# Substitutions in a nanobody designed against SdhE

The target is the bacterial FAD assembly factor SdhE.

Target sequence: MATYDRPGGVEDPLAEQRKRLRFRSWHRGTKEINHLLGTFADDWIERLDAGQLARYEALLENSDPDLYDWITARAPPPSEFDDLLVLMRSVQGKPVTT

Starting nanobody, numbered sequentially along the chain: QVQLQESGGGLVQAGGSLRLSCAASGRTDSIALMGWYRQAPGKERELVATILSSGATAYADSVRGRFTIARDNAKNTVYLQMNSLNPEDTAVYYCNAKSLNRPSFEIVEYWGQGTQVTVSS

The two are predicted to dock like this:
């Protein structure tokens, strides 16, 4: 693999996307959906690569009732989000260290 | 329904490299993500790296830049290339797979038996 060098000191080209998505995760229509999405974003938004961020952004375009049902296992997500929803649900039982 | 078999662990000098393999068999078409966890003596099991069925990857901060996770879809095998190893990487490494049971919406989790990695100074 070729060595990659960064001119000009740019550290994270995805930083604005991560900030925007974290904000959108906390600013939904209900306290409960804010908590489900926001706590995931606080823990994981910095850990996702470009592909996962694009998929998370697409996921957030869905309605709050749909997202709530998928995250709380009341209905399966569209199959294109299976892996992301499995990730999200896998970490919901592990609250942020307080 | 899914069986995971790890290989590639062993003893290595600090600064060295190892490549772990995890072969999945059984109902592998339902696997949503696979990954590697590790547990050092007296510590909690921690996520090292994960790869989603979409191909996207995530890494623990402690291994970013040194470890690479990759998947060979034809063999249903996930690899962890570990470079620049140090004694703090000493642990039992476990392969993990998670699937979504769509009729029940339950996450089904599978673990390998673990492979020991020991990094000597």
């Amino acid at each position: 693999m070729a060595t990659y060098d960064r001119p000009g000191g740019v550290e994270d080209p995805l930083a604005e996307q991560r900030k925007r998505l974290r904000f959108r995760s906390w600013h939904r229509g209900t306290k409960e959906i804010n908590h489900l999405l926001g706590t995931f974003a606080d823990d994981w938004i910095e850990r996702l690569d470009a592909g996962q961020l694009a998929r998370y952004e697409a996921l957030l375009e869905n309605s709050d009732p749909d997202l709530y049902d998928w995250i709380t296992a009341r209905a399966p997500p569209p199959s294109e989000f299976d892996d992301l929803l499995v990730l999200m649900r896998s970490v919901q039982g592990k609250p942020v260290t307080t | 329904q899914v069986q995971l078999q790890e290989s590639g662990g062993g003893l290595v000098q600090a600064g060295g490299s190892l490549r772990l393999s995890c072969a999945a068999s059984g109902r592998t078409d339902s696997i949503a993500l696979m990954g590697w966890y590790r547990q050092a003596p007296g510590k909690e099991r921690e996520l090292v790296a994960t790869i989603l069925s979409s191909g996207a990857t995530a890494y623990a901060d402690s291994v970013r830049g040194r470890f690479t996770i990759a998947r060979d879809n034809a063999k249903n095998t996930v690899y962890l290339q570990m470079n620049s190893l140090n004694p703090e990487d000493t642990a039992v490494y476990y392969c993990n797979a998670k699937s979504l049971n769509r009729p029940s919406f339950e996450i089904v989790e599978y673990w390998g038996q673990g492979t020991q990695v020991t990094v000597s100074s």

All structures and binding effects described here are computed, and none has been measured.

## 1. T57A/K98A/F105W

The variant T57A/K98A/F105W is a poorer predicted binder than the starting design, its parent. In the parent, CDR2 residue Thr57 only grazes the target's Arg47. In CDR3, Lys98 lies against the target's Val86 and Ser90, while Phe105 covers the loop from Ala73 to Pro76 and hydrogen-bonds through its backbone to Arg89. The variant cannot be placed reliably on SdhE, and the loss cannot be assigned to any one substitution.

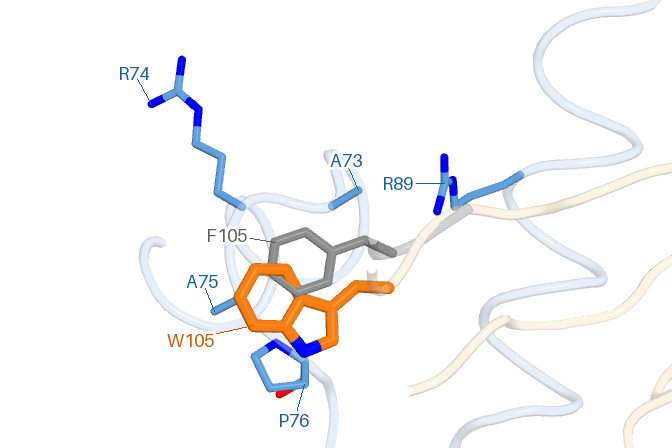
F105W beside target residues Ala73 to Pro76 and Arg89, with the old side chain in gray, the new one in orange and the target's residues in blue. The close-ups each come from a single predicted structure, whose polar contacts are dashed; the text follows the consensus of the predictions, so the two can differ.

## 2. K98A

With K98A alone, predicted binding is reduced. The long aliphatic stem of lysine reaches the target's helical residues Val86 and Ser90, which a methyl group probably cannot do, and the modelled placement becomes uncertain. This substitution could suffice to explain the preceding loss, leaving the effects of T57A and F105W open.

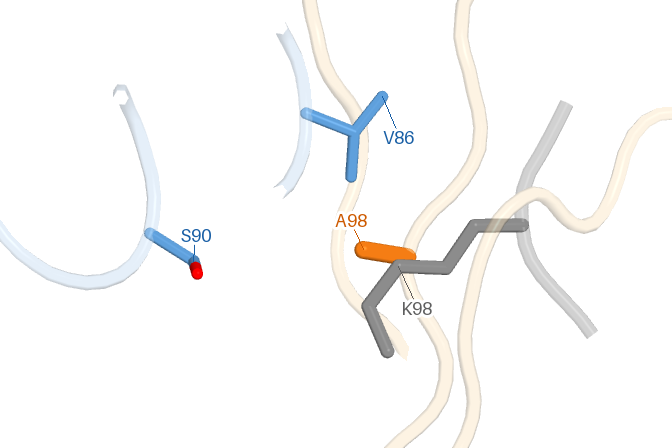
K98A with the target's Val86 and Ser90.

## 3. L52Y

L52Y, in CDR2, causes a large predicted loss. The parent's Leu52 rests against Asp83 on a target helix. Tyrosine is longer, more rigid and tipped with a hydroxyl, so it may not fit the space leucine occupies, although no dependable complex emerges to confirm this.

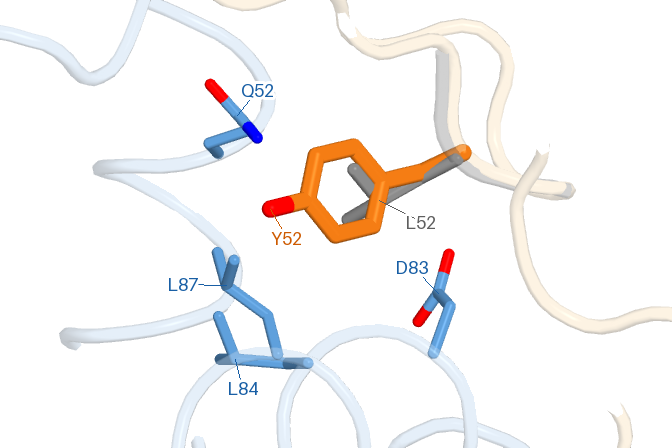
L52Y laid onto the parent's pose, with the target's Gln52, Asp83, Leu84 and Leu87.

## 4. L33F/L100I

Predicted affinity falls steeply with L33F/L100I. Leu33 of CDR1 meets the target's Val86 and Leu87, and Leu100 of CDR3 meets its Pro77. Both replacements remain hydrophobic, but one adds a ring and the other moves the branch next to the backbone. The variant has no well-defined binding mode, suggesting that shape matters at one or both sites.

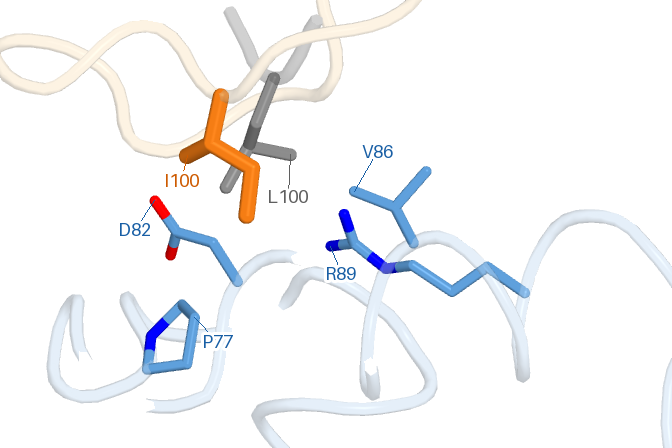
L100I with the target's Pro77, Asp82, Val86 and Arg89.

## 5. L33V/L52S/F105Y

For L33V/L52S/F105Y, the modelled interface deteriorates. The nanobody's Leu33, which contacts Val86 and Leu87, and its Leu52, which contacts Asp83, are both shortened, while the ring facing the target's Ala73–Pro76 loop gains a hydroxyl. Lost nonpolar surface is a plausible cause, but the placement is unreliable and the effects cannot be separated. The starting design remains the parent.

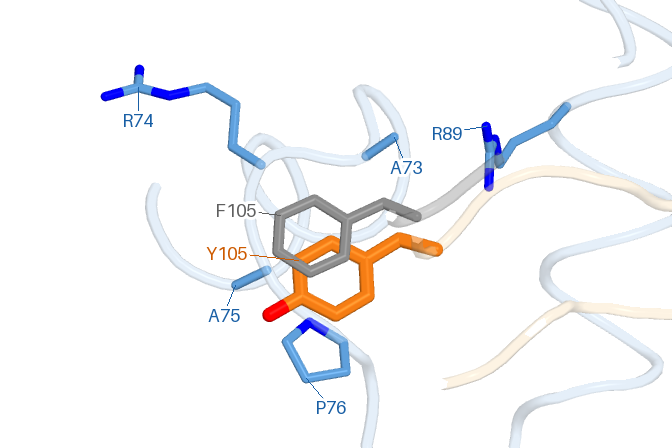
F105Y with the target's Ala73 to Pro76 and Arg89.

## 6. A58N/F105W/I107T

A58N/F105W/I107T is a better predicted binder and becomes the parent. In CDR2, Ala58 scarcely reached the target's Arg47, whereas Asn58 lies against Trp44 and Arg47 and hydrogen-bonds to both Arg47 and the backbone of Asp43. In CDR3, the larger ring of Trp105 extends its coverage of the target loop to Pro77 and keeps the backbone bond to Arg89. Thr107 exchanges isoleucine's packing against Val86 and Arg89 for a hydrogen bond to Arg89.

The nanobody also shifts on the target, bringing its Leu52 against Trp44 and its framework Arg64 near the like-charged Arg47. The gain belongs to the substitutions as a set.

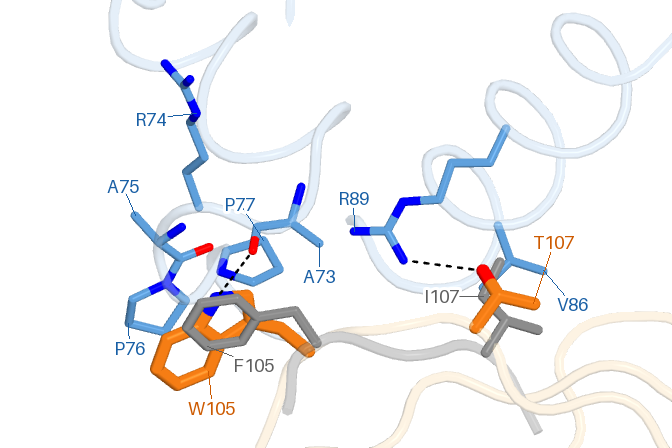
F105W and I107T with the target's Ala73 to Pro77, Val86 and Arg89.

## 7. R102I

Introducing R102I sharply reduces predicted binding. Arg102 of CDR3 forms a salt bridge with the target's Asp82, hydrogen-bonds to the backbone of Pro77 and touches Ser79. Isoleucine can supply neither the charge nor a side-chain donor, and the variant finds no convincing position. The arginine therefore appears to be an anchor.

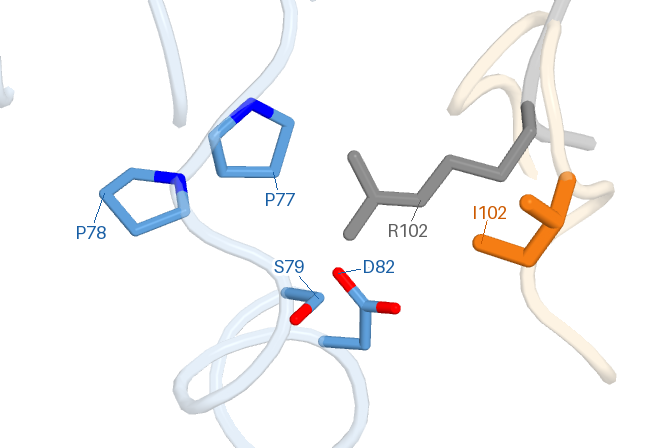
R102I with the target's Pro77, Pro78, Ser79 and Asp82.

## 8. N58M

N58M leaves predicted binding essentially unchanged, and the parent is retained. Methionine gives up the hydrogen bonds of Asn58 but fits against the target's Asp43, Trp44 and Arg47. Packing by a flexible, uncharged side chain can apparently compensate for the polar interactions here.

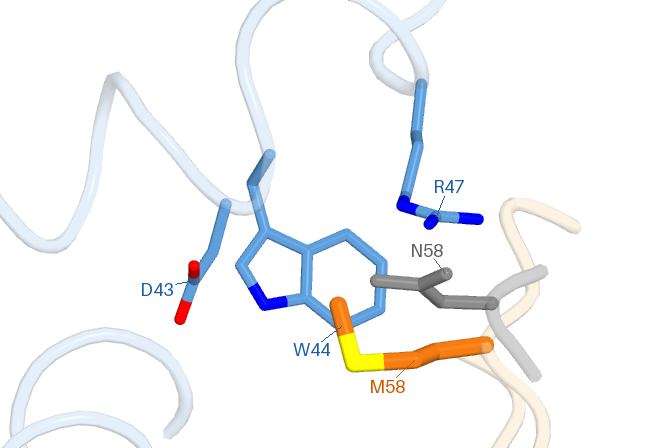
N58M with the target's Asp43, Trp44 and Arg47.

## 9. T57A

On its own, T57A yields a predicted gain and is carried forward. Threonine and alanine alike make only marginal contact with the target's Trp44 and Arg47, so local contacts do not explain the result. Elsewhere, the nanobody's Trp105 acquires a hydrogen bond to the backbone of Ala75, which may reflect a small change in seating. Both T57A and F105W, first seen in a poorer variant, are now in the parent.

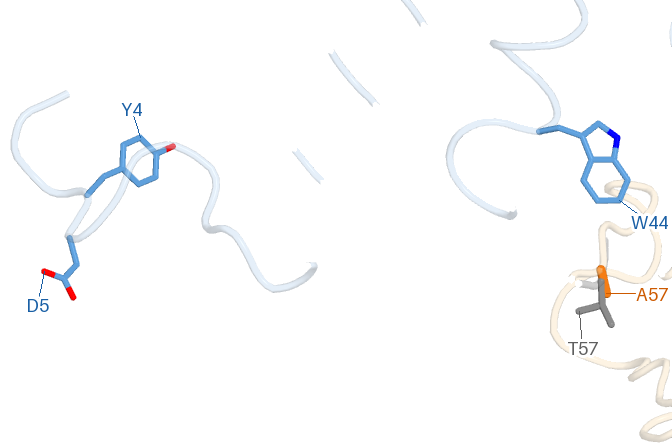
T57A with the target's Tyr4, Asp5 and Trp44.

## 10. V108I

After V108I, predicted affinity stays about level, and the substitution is not kept. Val108 of CDR3 only brushes the target's Val96, and isoleucine makes no persistent contact. A conservative change at the edge of the interface seems to matter little.

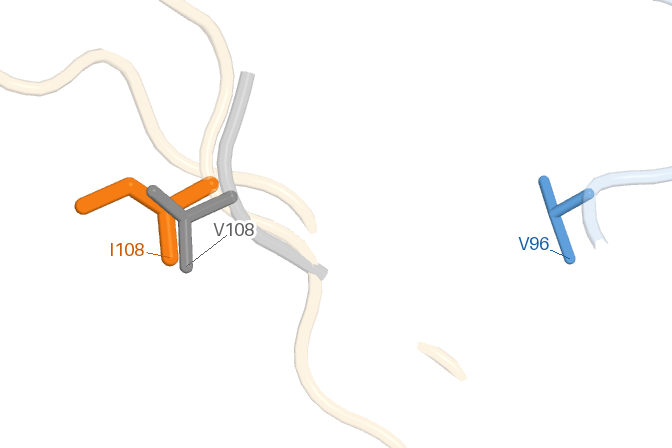
V108I with the target's Val96.

## 11. E106K

The modelled interface deteriorates markedly with E106K. Either residue at this CDR3 position has only slight contact with the target's Ala73 and Arg89, though the nanobody's Leu33 loses its packing against Val86 in the variant. Reversing the charge near Arg89 could replace attraction with repulsion, but the direct contacts are too sparse to establish that.

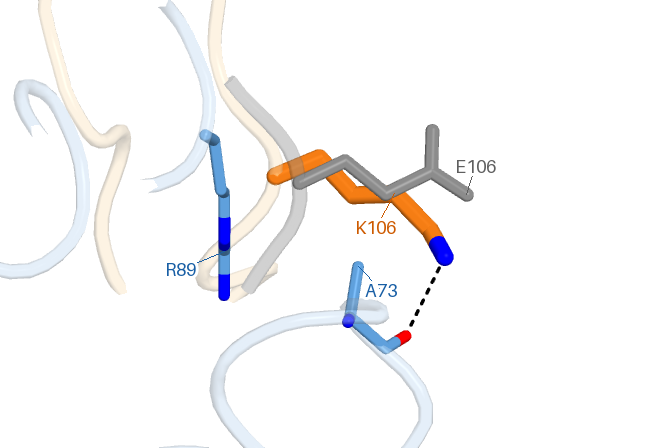
E106K with the target's Ala73 and Arg89.

## 12. N58A

The reversion N58A is a poorer predicted binder. Alanine still touches the target's Trp44 and Arg47, but loses the hydrogen bonds and no longer reaches Asp43. The bond from the nanobody's Trp105 to Ala75 also disappears. Since methionine was tolerated without hydrogen bonds at position 58, the likely requirement is enough side chain to engage this helix, through either polar contacts or packing.

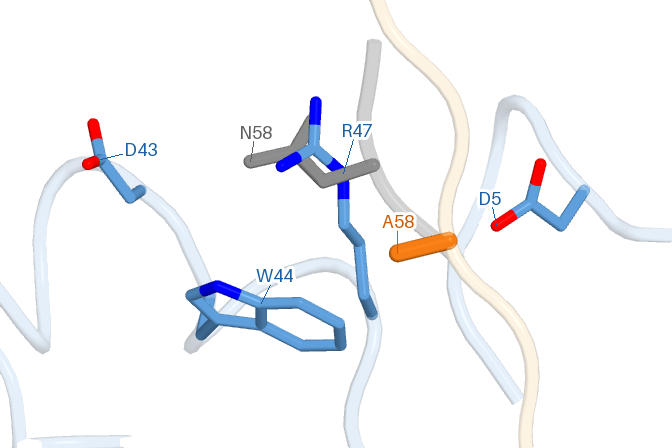
N58A with the target's Asp5, Asp43, Trp44 and Arg47.

## 13. W105F/T107V/E109D

A large predicted loss follows W105F/T107V/E109D, all in CDR3. Phe105 keeps the backbone bond to the target's Arg89, but lacks tryptophan's contact with Pro77 and its hydrogen bonds to the backbone of Ala73 and Ala75. Val107 lies against Val86 and Arg89, replacing threonine's bond to Arg89 and contact with Val96. Asp109 loses glutamate's faint contact with Pro95 and Val96. Removing the indole NH and the hydroxyl is a reasonable explanation, though no substitution is isolated.

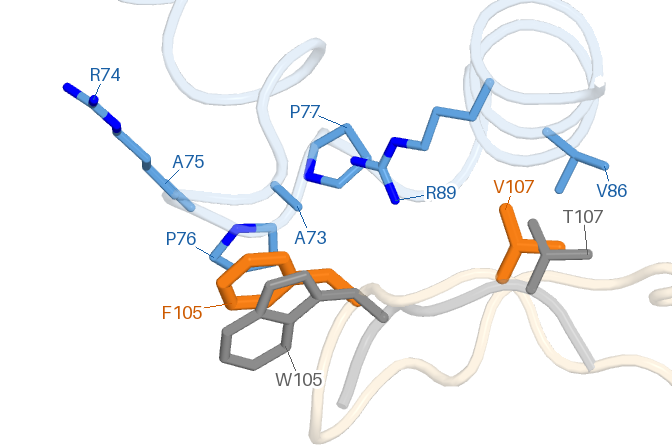
W105F and T107V with the target's Ala73 to Pro77, Val86 and Arg89.

## 14. L52Y/E109K

With L52Y/E109K, predicted binding is greatly reduced. In this parent, the nanobody's Leu52 sits against the target's Trp44 and Leu87, a hydrophobic setting suited to leucine, while Glu109 is peripheral, near Pro95 and Val96. The variant's position is unresolved. Tyrosine is the likelier cause, given its earlier effect alone, but the charge reversal may contribute.

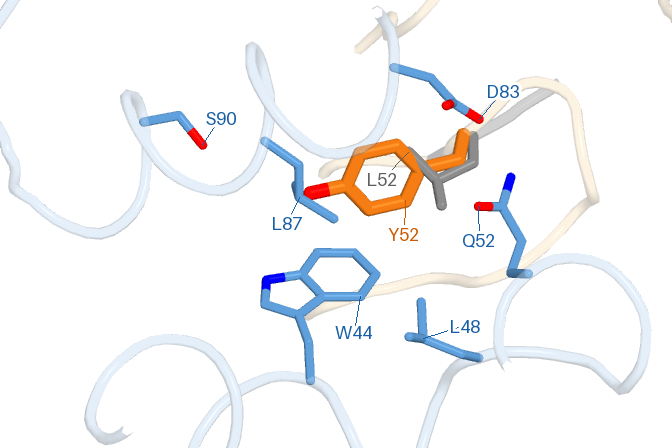
L52Y laid onto the parent's pose, with target residues including Trp44, Gln52, Asp83 and Leu87.

## 15. S104Y

S104Y makes a much poorer predicted binder. Both serine and tyrosine hardly touch the target's Ala73, so direct contacts do not account for the loss. The nanobody's Arg102 does lose contact with Ser79, raising the possibility that a bulky ring disturbs the CDR3 segment carrying Arg102 and Trp105.

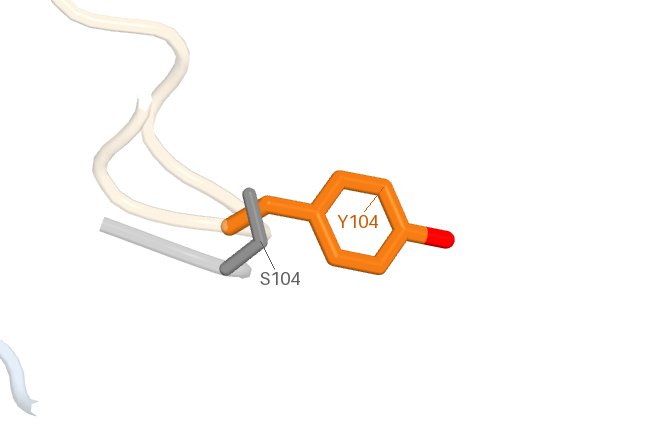
S104Y, with no target residue close enough to be drawn.

## 16. N58K/R102E/E109Y

Predicted affinity falls heavily for N58K/R102E/E109Y, and no credible complex is obtained. In the parent's arrangement, Lys58 would bring positive charge to the target's Arg47, where asparagine made a hydrogen bond, and Glu102 would face the acidic Asp82, where arginine made a salt bridge. Tyr109 replaces a residue with little target contact. Either repulsion could contribute, and removing Arg102 was already costly by itself.

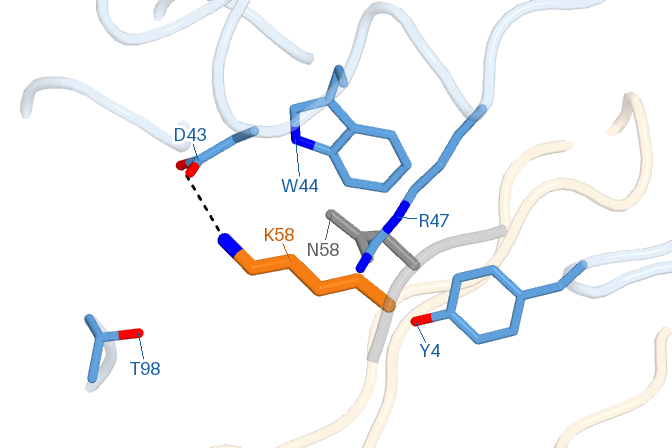
N58K with target residues including Asp43, Trp44 and Arg47.

## 17. A32S/S54N

With A32S/S54N, the modelled interface improves, and both substitutions are kept. Ser32 of CDR1 preserves alanine's contacts with the target's Asp83 and Val86. In CDR2, Ser54 had bonded to Asp83 in the starting design but now only skims Asp49 and Gln52. The longer Asn54, whose amide can donate and accept, hydrogen-bonds to both. These bonds may underlie the gain, although neither substitution is tested alone. Trp105 of the nanobody loses its bonds to Ala73 and Ala75, so those appear dispensable.

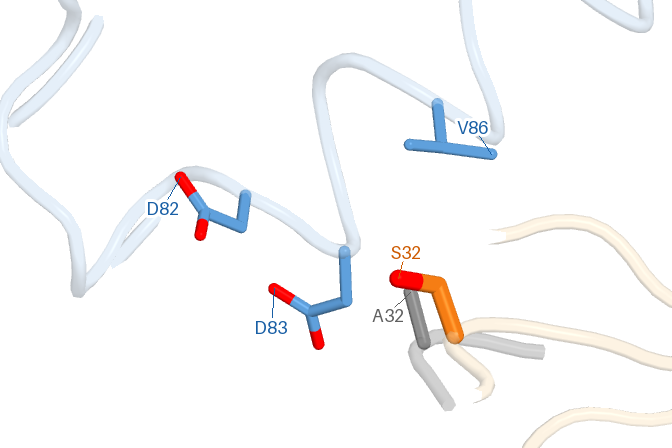
A32S with the target's Asp82, Asp83 and Val86.

## The final design and what SdhE favors

The best design overall carries A32S/S54N/T57A/A58N/F105W/I107T. It is a far better predicted binder than the starting nanobody, and its interface is modelled with moderate confidence.

Final sequence: QVQLQESGGGLVQAGGSLRLSCAASGRTDSISLMGWYRQAPGKERELVATILSNGAANYADSVRGRFTIARDNAKNTVYLQMNSLNPEDTAVYYCNAKSLNRPSWETVEYWGQGTQVTVSS

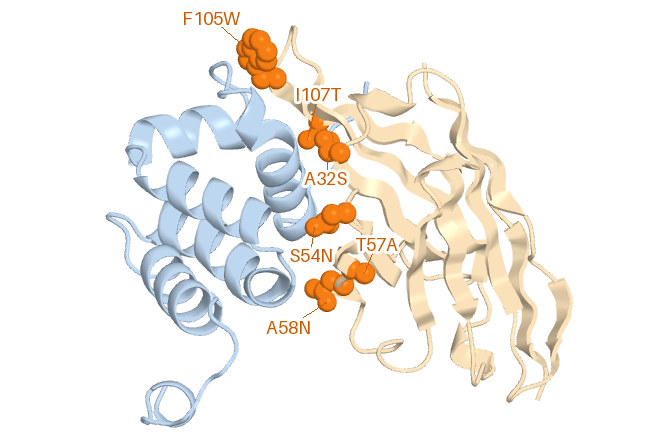
The whole final complex, with the target in pale blue, the nanobody in pale orange and side chains that differ from the start as orange spheres.

The predictions favor aliphatic packing against the target's Val86, Leu87 and Trp44, supplied by the nanobody's Leu33, Leu52 and Leu100 and the stem of Lys98. In CDR3, they favor arginine at 102 to pair with Asp82, with less direct support for tryptophan at 105 over the Ala73–Pro77 loop and threonine at 107 bonding to Arg89. In CDR2, position 58 suits an uncharged residue that reaches Asp43, Trp44 and Arg47, such as asparagine or methionine. Alanine is preferred to threonine at 57, and the best design pairs an amide at 54, facing Asp49 and Gln52, with a small residue at 32.

The predictions argue against tyrosine at nanobody positions 52 and 104, alanine at 58 and 98, lysine at 106 and the removal of Arg102. Reshaping the leucines at 33 and 100 also looks risky, though the evidence comes only from combined substitutions. Positions with little target contact still call for care, since changes there can carry large predicted losses.